User: Which surface does this nanobody cover on its target, a bacterial addiction module antidote protein of the HigA family?

Target: MKAKKLSPVHPGEVLLEEFLLPLGLSQNRLALDIGVPARRINEIVHEKRAVTADTALRLARYFNMSAQFWSGLQMDYDLDMAEDRLASRLDREVRPRAA

Starting nanobody: QGQLVESGGGLVQPGGSLRLSCADAGDLFGRSNMAWYRQAPGKERELVARIFTNGDTLYADFVKGRFTISRDNAKSTLYLQMNSLKPEDTAMYYCARRIPGRRGNAYWGQGTRVTVSA

Predicted complex (target, then binder):
Amino acid sequence: MKAKKLSPVHPGEVLLEEFLLPLGLSQNRLALDIGVPARRINEIVHEKRAVTADTALRLARYFNMSAQFWSGLQMDYDLDMAEDRLASRLDREVRPRAA
Amino acid sequence: QGQLVESGGGLVQPGGSLRLSCADAGDLFGRSNMAWYRQAPGKERELVARIFTNGDTLYADFVKGRFTISRDNAKSTLYLQMNSLKPEDTAMYYCARRIPGRRGNAYWGQGTRVTVSA
Repeated sequence: MKAKKLSPVHPGEVLLEEFLLPLGLSQNRLALDIGVPARRINEIVHEKRAVTADTALRLARYFNMSAQFWSGLQMDYDLDMAEDRLASRLDREVRPRAA
Repeated sequence: QGQLVESGGGLVQPGGSLRLSCADAGDLFGRSNMAWYRQAPGKERELVARIFTNGDTLYADFVKGRFTISRDNAKSTLYLQMNSLKPEDTAMYYCARRIPGRRGNAYWGQGTRVTVSA
């Protein structure tokens, strides 16, 4: 993984841009339909809250998709953010285990 | 940036079928979420179907069960199989490409016309 053209993708961006806006589905309507507080959806969309397994399962059931879709997006985001934060520290502080 | 070319539209009787294709000349097809949108005269453009990079799909409520979105990454081509067509499906159909993590612009093709005549 050498060249990286894209900033880390938060699951909230995907939820807003690929699901809510194209379907004309409001955050409040989604929250009601999956049984969570509206603030949870709002904070995810604004990238201030992670998608937990609980939320991933609810979203997957609602949209008829895999929970791993949402959990995978969150995992990738977390790793990308951590990699940016830990950059040279990993090379300096961690020695790969020799074969 | 217009690197998307739709084809496969035409005139069809109600109940008929069409298969739309969208060729993407760009090198980002496999990393992009792809979609079909449509626009009838005097109406706003609306989502028909979306396919994500992992293969999961999303359909607008009006389309569920009649249309199937698919992609062939080796050919950089997006498809829409449309069955049981109705006069209200008459519209210009557009493919769109969106790369996750690039807020803002979807890239659009010029469209292909579908006419379902009673």

Reply: It covers a mostly helical surface, where the target's acidic Glu13, Glu17 and Glu18 lie beside a hydrophobic patch of Phe19, Leu23, Met65 and Phe69. All structures and binding effects here are computed predictions, not laboratory measurements.

User: The first round changes the binder's CDR2 with Arg50Lys. Arg50 packs against target Glu18, forms a salt bridge with it and hydrogen-bonds to its backbone. How does recognition change?

Reply: Predicted recognition improves, making this the running best. Lys50 keeps the packing and salt bridge but loses the backbone bond. Either positive residue suits Glu18, and the contacts don't explain the gain.

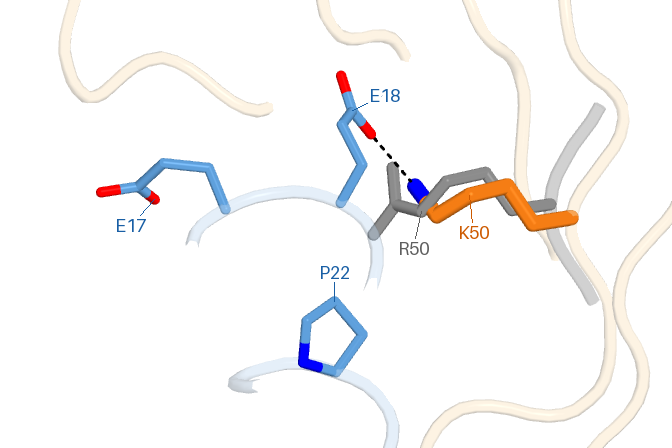
Arg50Lys near target Glu17, Glu18 and Pro22, with the old side chain gray, the new one orange and target residues blue. Throughout, dashed lines are the polar contacts of just the one model drawn; the discussion ignores those that don't recur across predictions.

User: Next come Phe52Tyr and Asp56Arg in CDR2. Phe52 rests against target Glu18, Phe19, Met65 and Phe69, while Asp56 touches Met65 and hydrogen-bonds to Ser66. True or false: the pair impairs recognition?

Reply: True, predicted recognition is far worse, and no reliable binding arrangement emerges. Both changes alter interface chemistry, so this round cannot separate their effects.

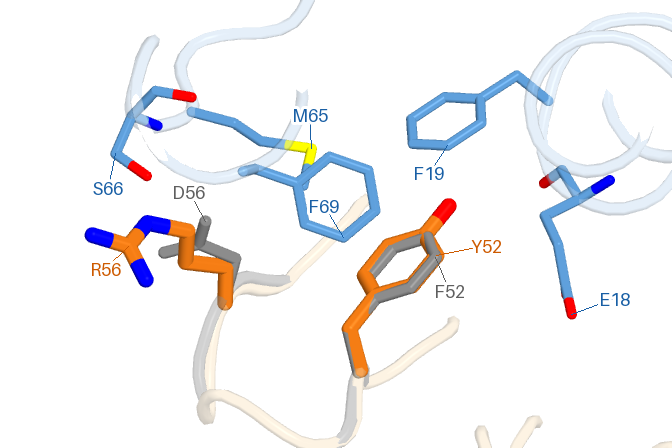
Phe52Tyr and Asp56Arg overlaid on the earlier pose, near target Phe19, Met65, Ser66 and Phe69.

User: Which direction does binding move with Phe52Tyr alone, at that same patch?

Reply: Sharply downward in the prediction, again without a dependable placement. The added hydroxyl is enough, perhaps because it crowds the patch or buries a polar group without a partner.

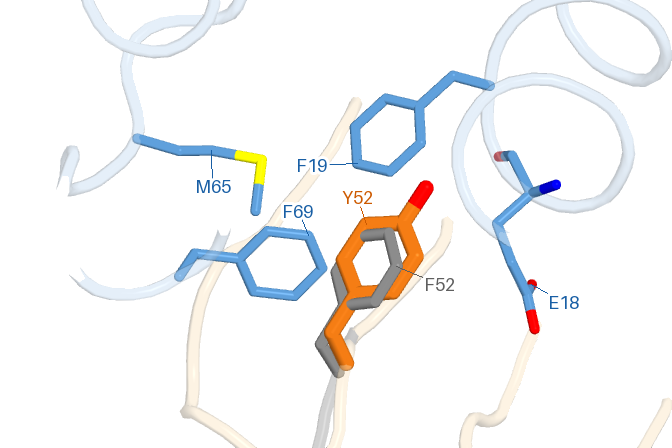
Phe52Tyr overlaid on the earlier pose, with target Glu18, Phe19, Met65 and Phe69.

User: In CDR3, Arg98 forms salt bridges with target Glu13 and Glu18 and lies against Glu17 and Glu18. Summarise the consequence of Arg98Lys.

Reply: Predicted binding is essentially unaltered, and the running best keeps arginine. Lys98 touches Glu18 without either bridge, suggesting that positive charge near these acids may matter more than exact pairing.

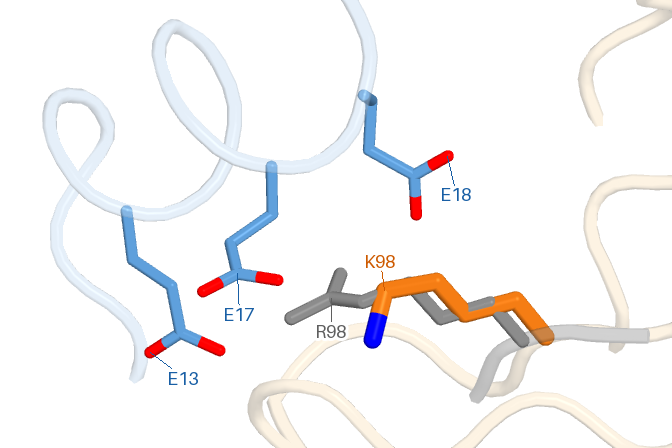
Arg98Lys beside target Glu13, Glu17 and Glu18.

User: Does Phe52Leu, replacing the binder's ring on the hydrophobic patch, gain or lose affinity against the running best?

Reply: It loses a great deal of predicted affinity, and its placement is uncertain. Leucine is hydrophobic too, so the patch probably needs the ring's size and flat shape.

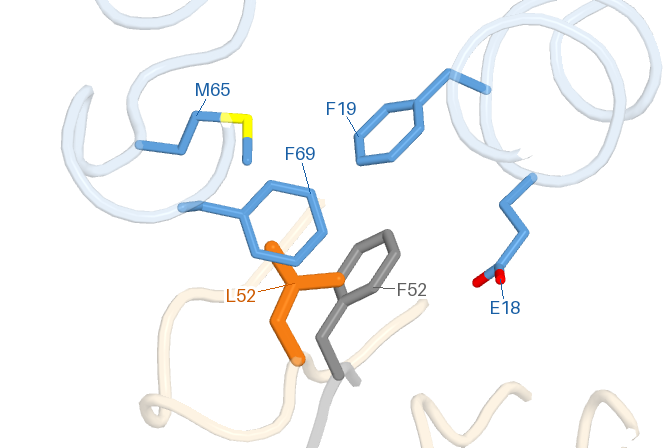
Phe52Leu with target Glu18, Phe19, Met65 and Phe69.

User: Phe52Trp with Arg98Val changes both that ring and the binder's bridge to target Glu13 and Glu18. How does recognition respond?

Reply: Modelled recognition worsens greatly, leaving no trustworthy contacts to inspect. Tryptophan may be too bulky, and valine removes a charge, but neither effect is isolated.

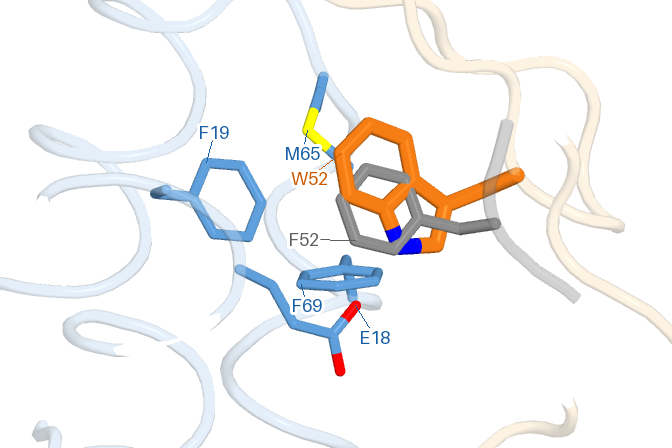
Phe52Trp among target Glu18, Phe19, Met65 and Phe69.

User: Now Phe52Tyr, at the hydrophobic patch, joins Asn54Leu, where CDR2 only grazes target Ser66 and Phe69. Would this impair recognition or not?

Reply: It would, severely, according to the prediction, and the binder finds no convincing position. Tyrosine alone already does this, so the round shows only that Leu54 doesn't rescue it.

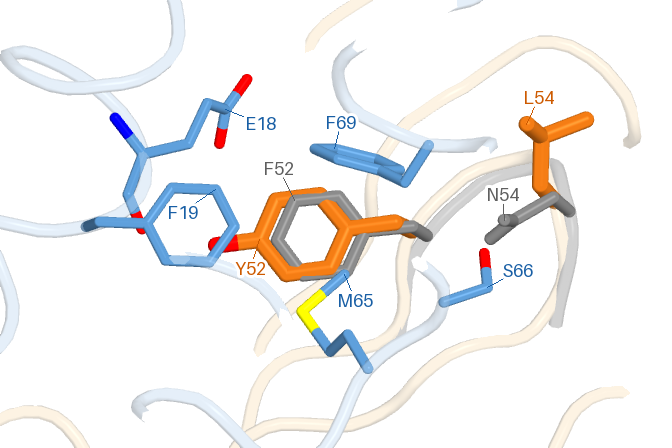
Phe52Tyr and Asn54Leu overlaid on the earlier pose, near target Phe19, Met65, Ser66 and Phe69.

User: Binder Asp56 touches target Met65 and hydrogen-bonds to Ser66. Which way does binding move with Asp56Glu?

Reply: Upward in the prediction, so Glu56 joins Lys50 in the running best. It keeps those contacts, and also packs against Ser66 and bonds to its backbone. The extra methylene probably brings the carboxylate within better reach of this target loop.

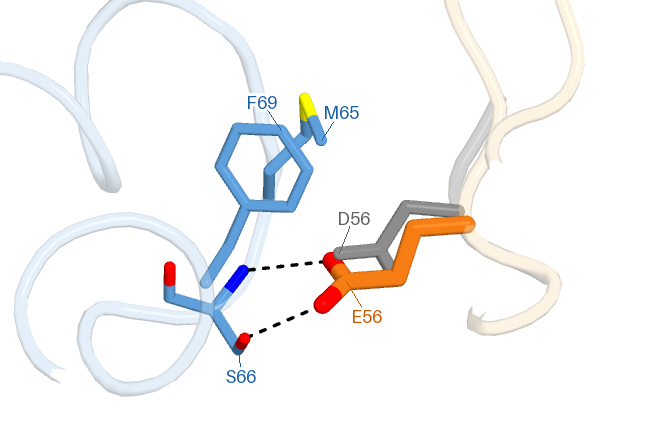
Asp56Glu beside target Met65, Ser66 and Phe69.

User: In CDR3, Arg102 leans on target Leu6 and Gly104 brushes Glu17. Sum up the effect of Arg102Ser with Gly104Arg.

Reply: Enhanced predicted binding, and both changes carry forward. Arg104 forms a salt bridge with target Glu17, and the backbones of binder Ser102 and Arg103 hydrogen-bond to Glu13, although Pro100 loses its packing against target Val9. Moving the charge may seat the loop better along the acidic helix, but neither change earns the credit alone.

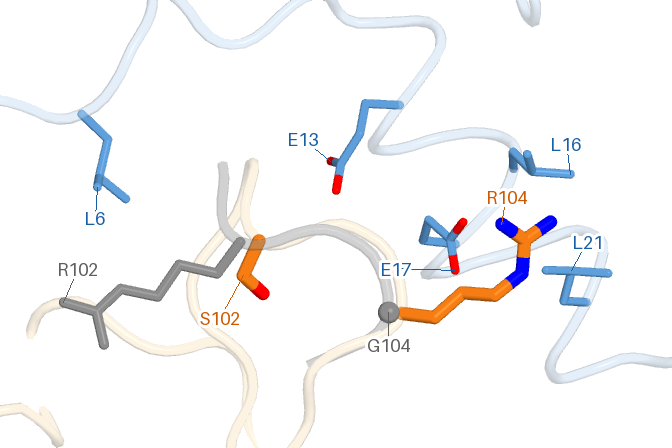
Arg102Ser and Gly104Arg near target Leu6, Glu13 and Glu17.

User: Asn33 in CDR1 touches target Glu18 and hydrogen-bonds to it. Does Asn33Gly gain or lose affinity?

Reply: It loses heavily in computed affinity. Gly33 makes no lasting contact, and binder residues 102 and 103 lose their backbone bonds to Glu13, while Arg104 loses its bridge to Glu17. Asparagine's hold on Glu18 may therefore help position CDR3.

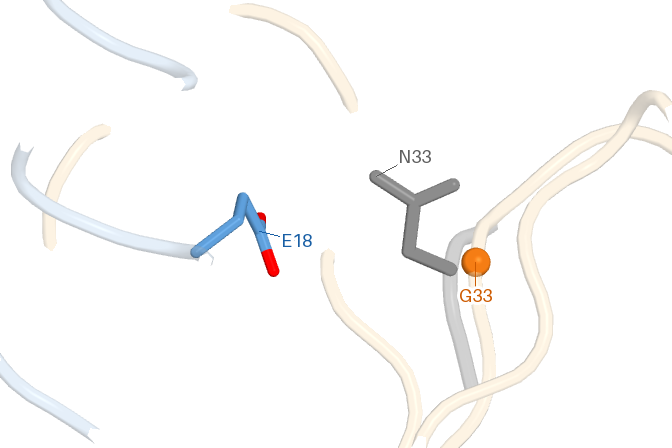
Asn33Gly beside target Glu18.

User: Binder Arg98 bridges to Glu13 and Glu18, while Arg103 bridges to target Glu47 and meets Glu13 through packing and a backbone bond. How do Arg98His and Arg103Tyr together alter recognition?

Reply: Predicted recognition becomes far worse. His98 scarcely reaches Glu18, Tyr103 lies against target Val9, Glu13 and Glu17, and binder Gly101 and Ser102 lose their bonds to Glu13. Removing two positive charges probably costs more than the ring's packing returns.

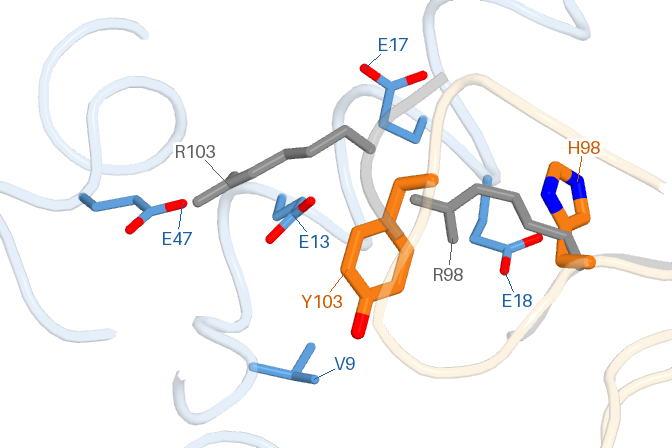
Arg98His and Arg103Tyr with target Val9, Glu13, Glu17, Glu18 and Glu47.

User: Take Thr57Ile with Pro100Val. Thr57 in CDR2 skims target Met65, and Pro100 in CDR3 skims Val9 and Glu13. True or false: recognition suffers?

Reply: True, by a large predicted margin. Ile57 still skims Met65, and Val100 has no stable contact. Binder Arg103 gains a bridge to Glu13, but Gly101 and Ser102 lose their bonds there, and Arg104 loses its Glu17 bridge. Proline's rigidity may shape the loop, though Ile57 could also contribute to the loss.

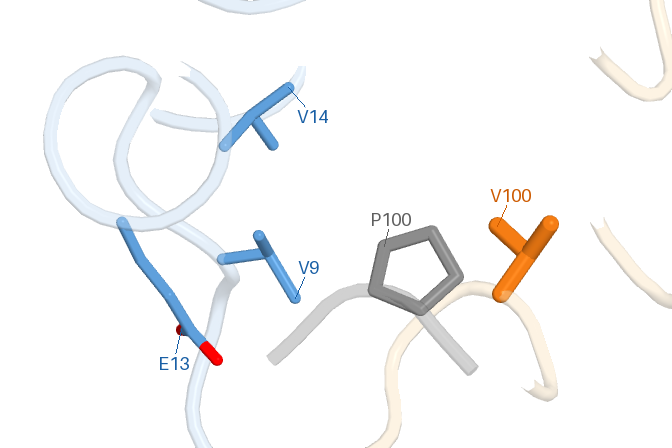
Pro100Val near target Val9, Glu13 and Val14.

User: Where does binding go with Arg98Tyr, replacing the binder's bridges to Glu13 and Glu18?

Reply: Downward, as modelled. Tyr98 hydrogen-bonds to Glu13 and rests on Glu17 and Glu18. Binder Pro100 gains packing with Val9 and Arg103 a bridge to Glu13, but the backbone bonds from 102 and 103 and the Arg104 bridge disappear. This again suggests a preference for positive charge at 98.

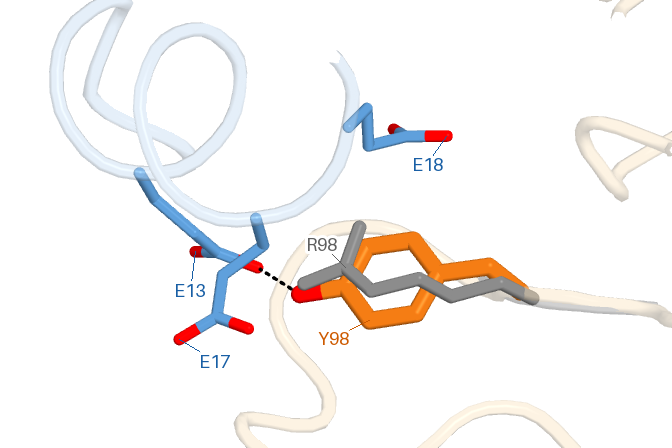
Arg98Tyr beside target Glu13, Glu17 and Glu18.

User: Summarise Phe52Val, at the binder's contact with Glu18, Phe19, Met65 and Phe69.

Reply: Greatly reduced predicted binding, with no well-defined docking position. Valine is probably too small to cover the surface that the ring spans.

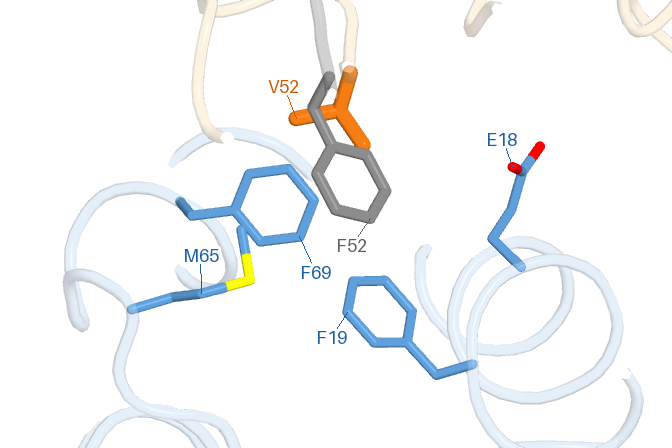
Phe52Val with target Glu18, Phe19, Met65 and Phe69.

User: Phe52Ile with Arg103Lys changes that ring and the binder arginine contacting Glu13 and Glu47. Is affinity gained or lost?

Reply: Much predicted affinity is lost, and the arrangement is too uncertain to read. Earlier rounds point to the missing ring, leaving lysine's own effect unknown.

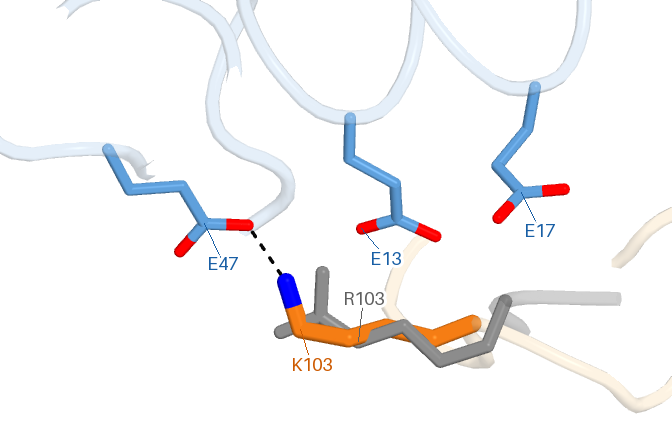
Arg103Lys near target Glu13, Glu17 and Glu47.

User: Binder Glu56 sits against Met65 and Ser66, hydrogen-bonding to the serine's side chain and backbone. How does Glu56Ala alter recognition?

Reply: Recognition is expected to worsen. Ala56 touches target Phe69 and binder Pro100 regains packing with Val9, but these apparently cannot replace the hydrogen bonds to Ser66.

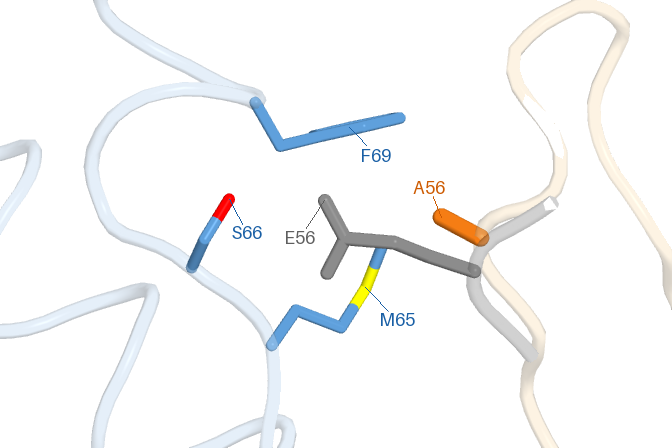
Glu56Ala beside target Met65, Ser66 and Phe69.

User: Arg103Ile replaces the binder residue that holds Glu13 and bridges to Glu47. Would recognition be impaired or not?

Reply: It would, in the prediction. Ile103 makes no persistent contact, and the binder also loses Ser102's bond to Glu13 and Arg104's bridge to Glu17. A branched hydrocarbon cannot pair with acids and may unsettle its neighbours.

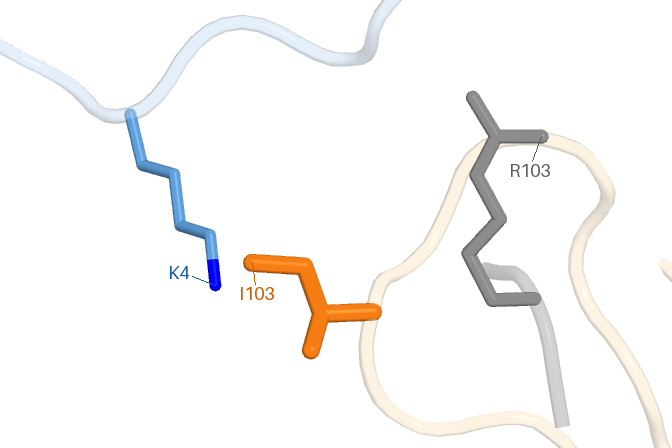
Arg103Ile with target Lys4, the old binder overlaid on the new pose.

User: Which design is best overall?

Reply: The one carrying Arg50Lys, Asp56Glu, Arg102Ser and Gly104Arg. It is predicted to bind far better than the start, with a confidently modelled interface.

Final nanobody: QGQLVESGGGLVQPGGSLRLSCADAGDLFGRSNMAWYRQAPGKERELVAKIFTNGETLYADFVKGRFTISRDNAKSTLYLQMNSLKPEDTAMYYCARRIPGSRRNAYWGQGTRVTVSA

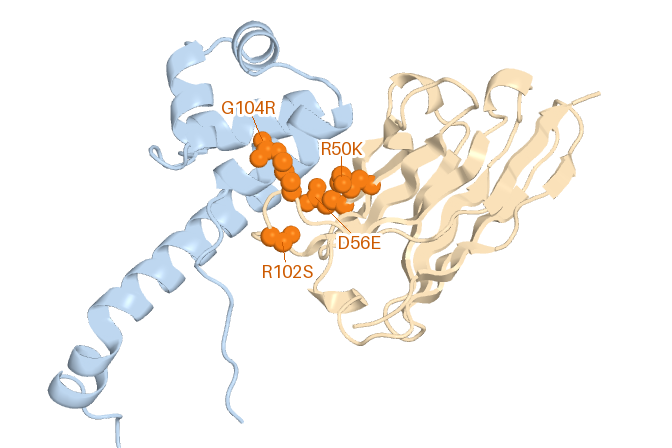
The whole final complex, with the target pale blue, the binder pale orange and side chains that differ from the start as orange spheres.

User: What does this target want from a binder?

Reply: On the hydrophobic patch, the predictions favor phenylalanine at binder position 52, with glutamate at 56 reaching target Ser66. Binder Leu47 and Leu58 add packing around target Leu23, though no round varies them.

Around target Glu18, they favor Asn33 for its hydrogen bond, lysine at 50 and a positive residue at 98. In CDR3, they favor a backbone at 101 to 103 that bonds to Glu13, with arginines at 103 and 104 pairing with target Glu47 and Glu17. Ser102 and Arg104 are supported only as a pair.

They argue against replacing Phe52, even with tyrosine, trimming the side chains at 33 or 56, or putting uncharged residues at 98 or 103. Keeping Pro100 also looks prudent, although that evidence comes from a paired change.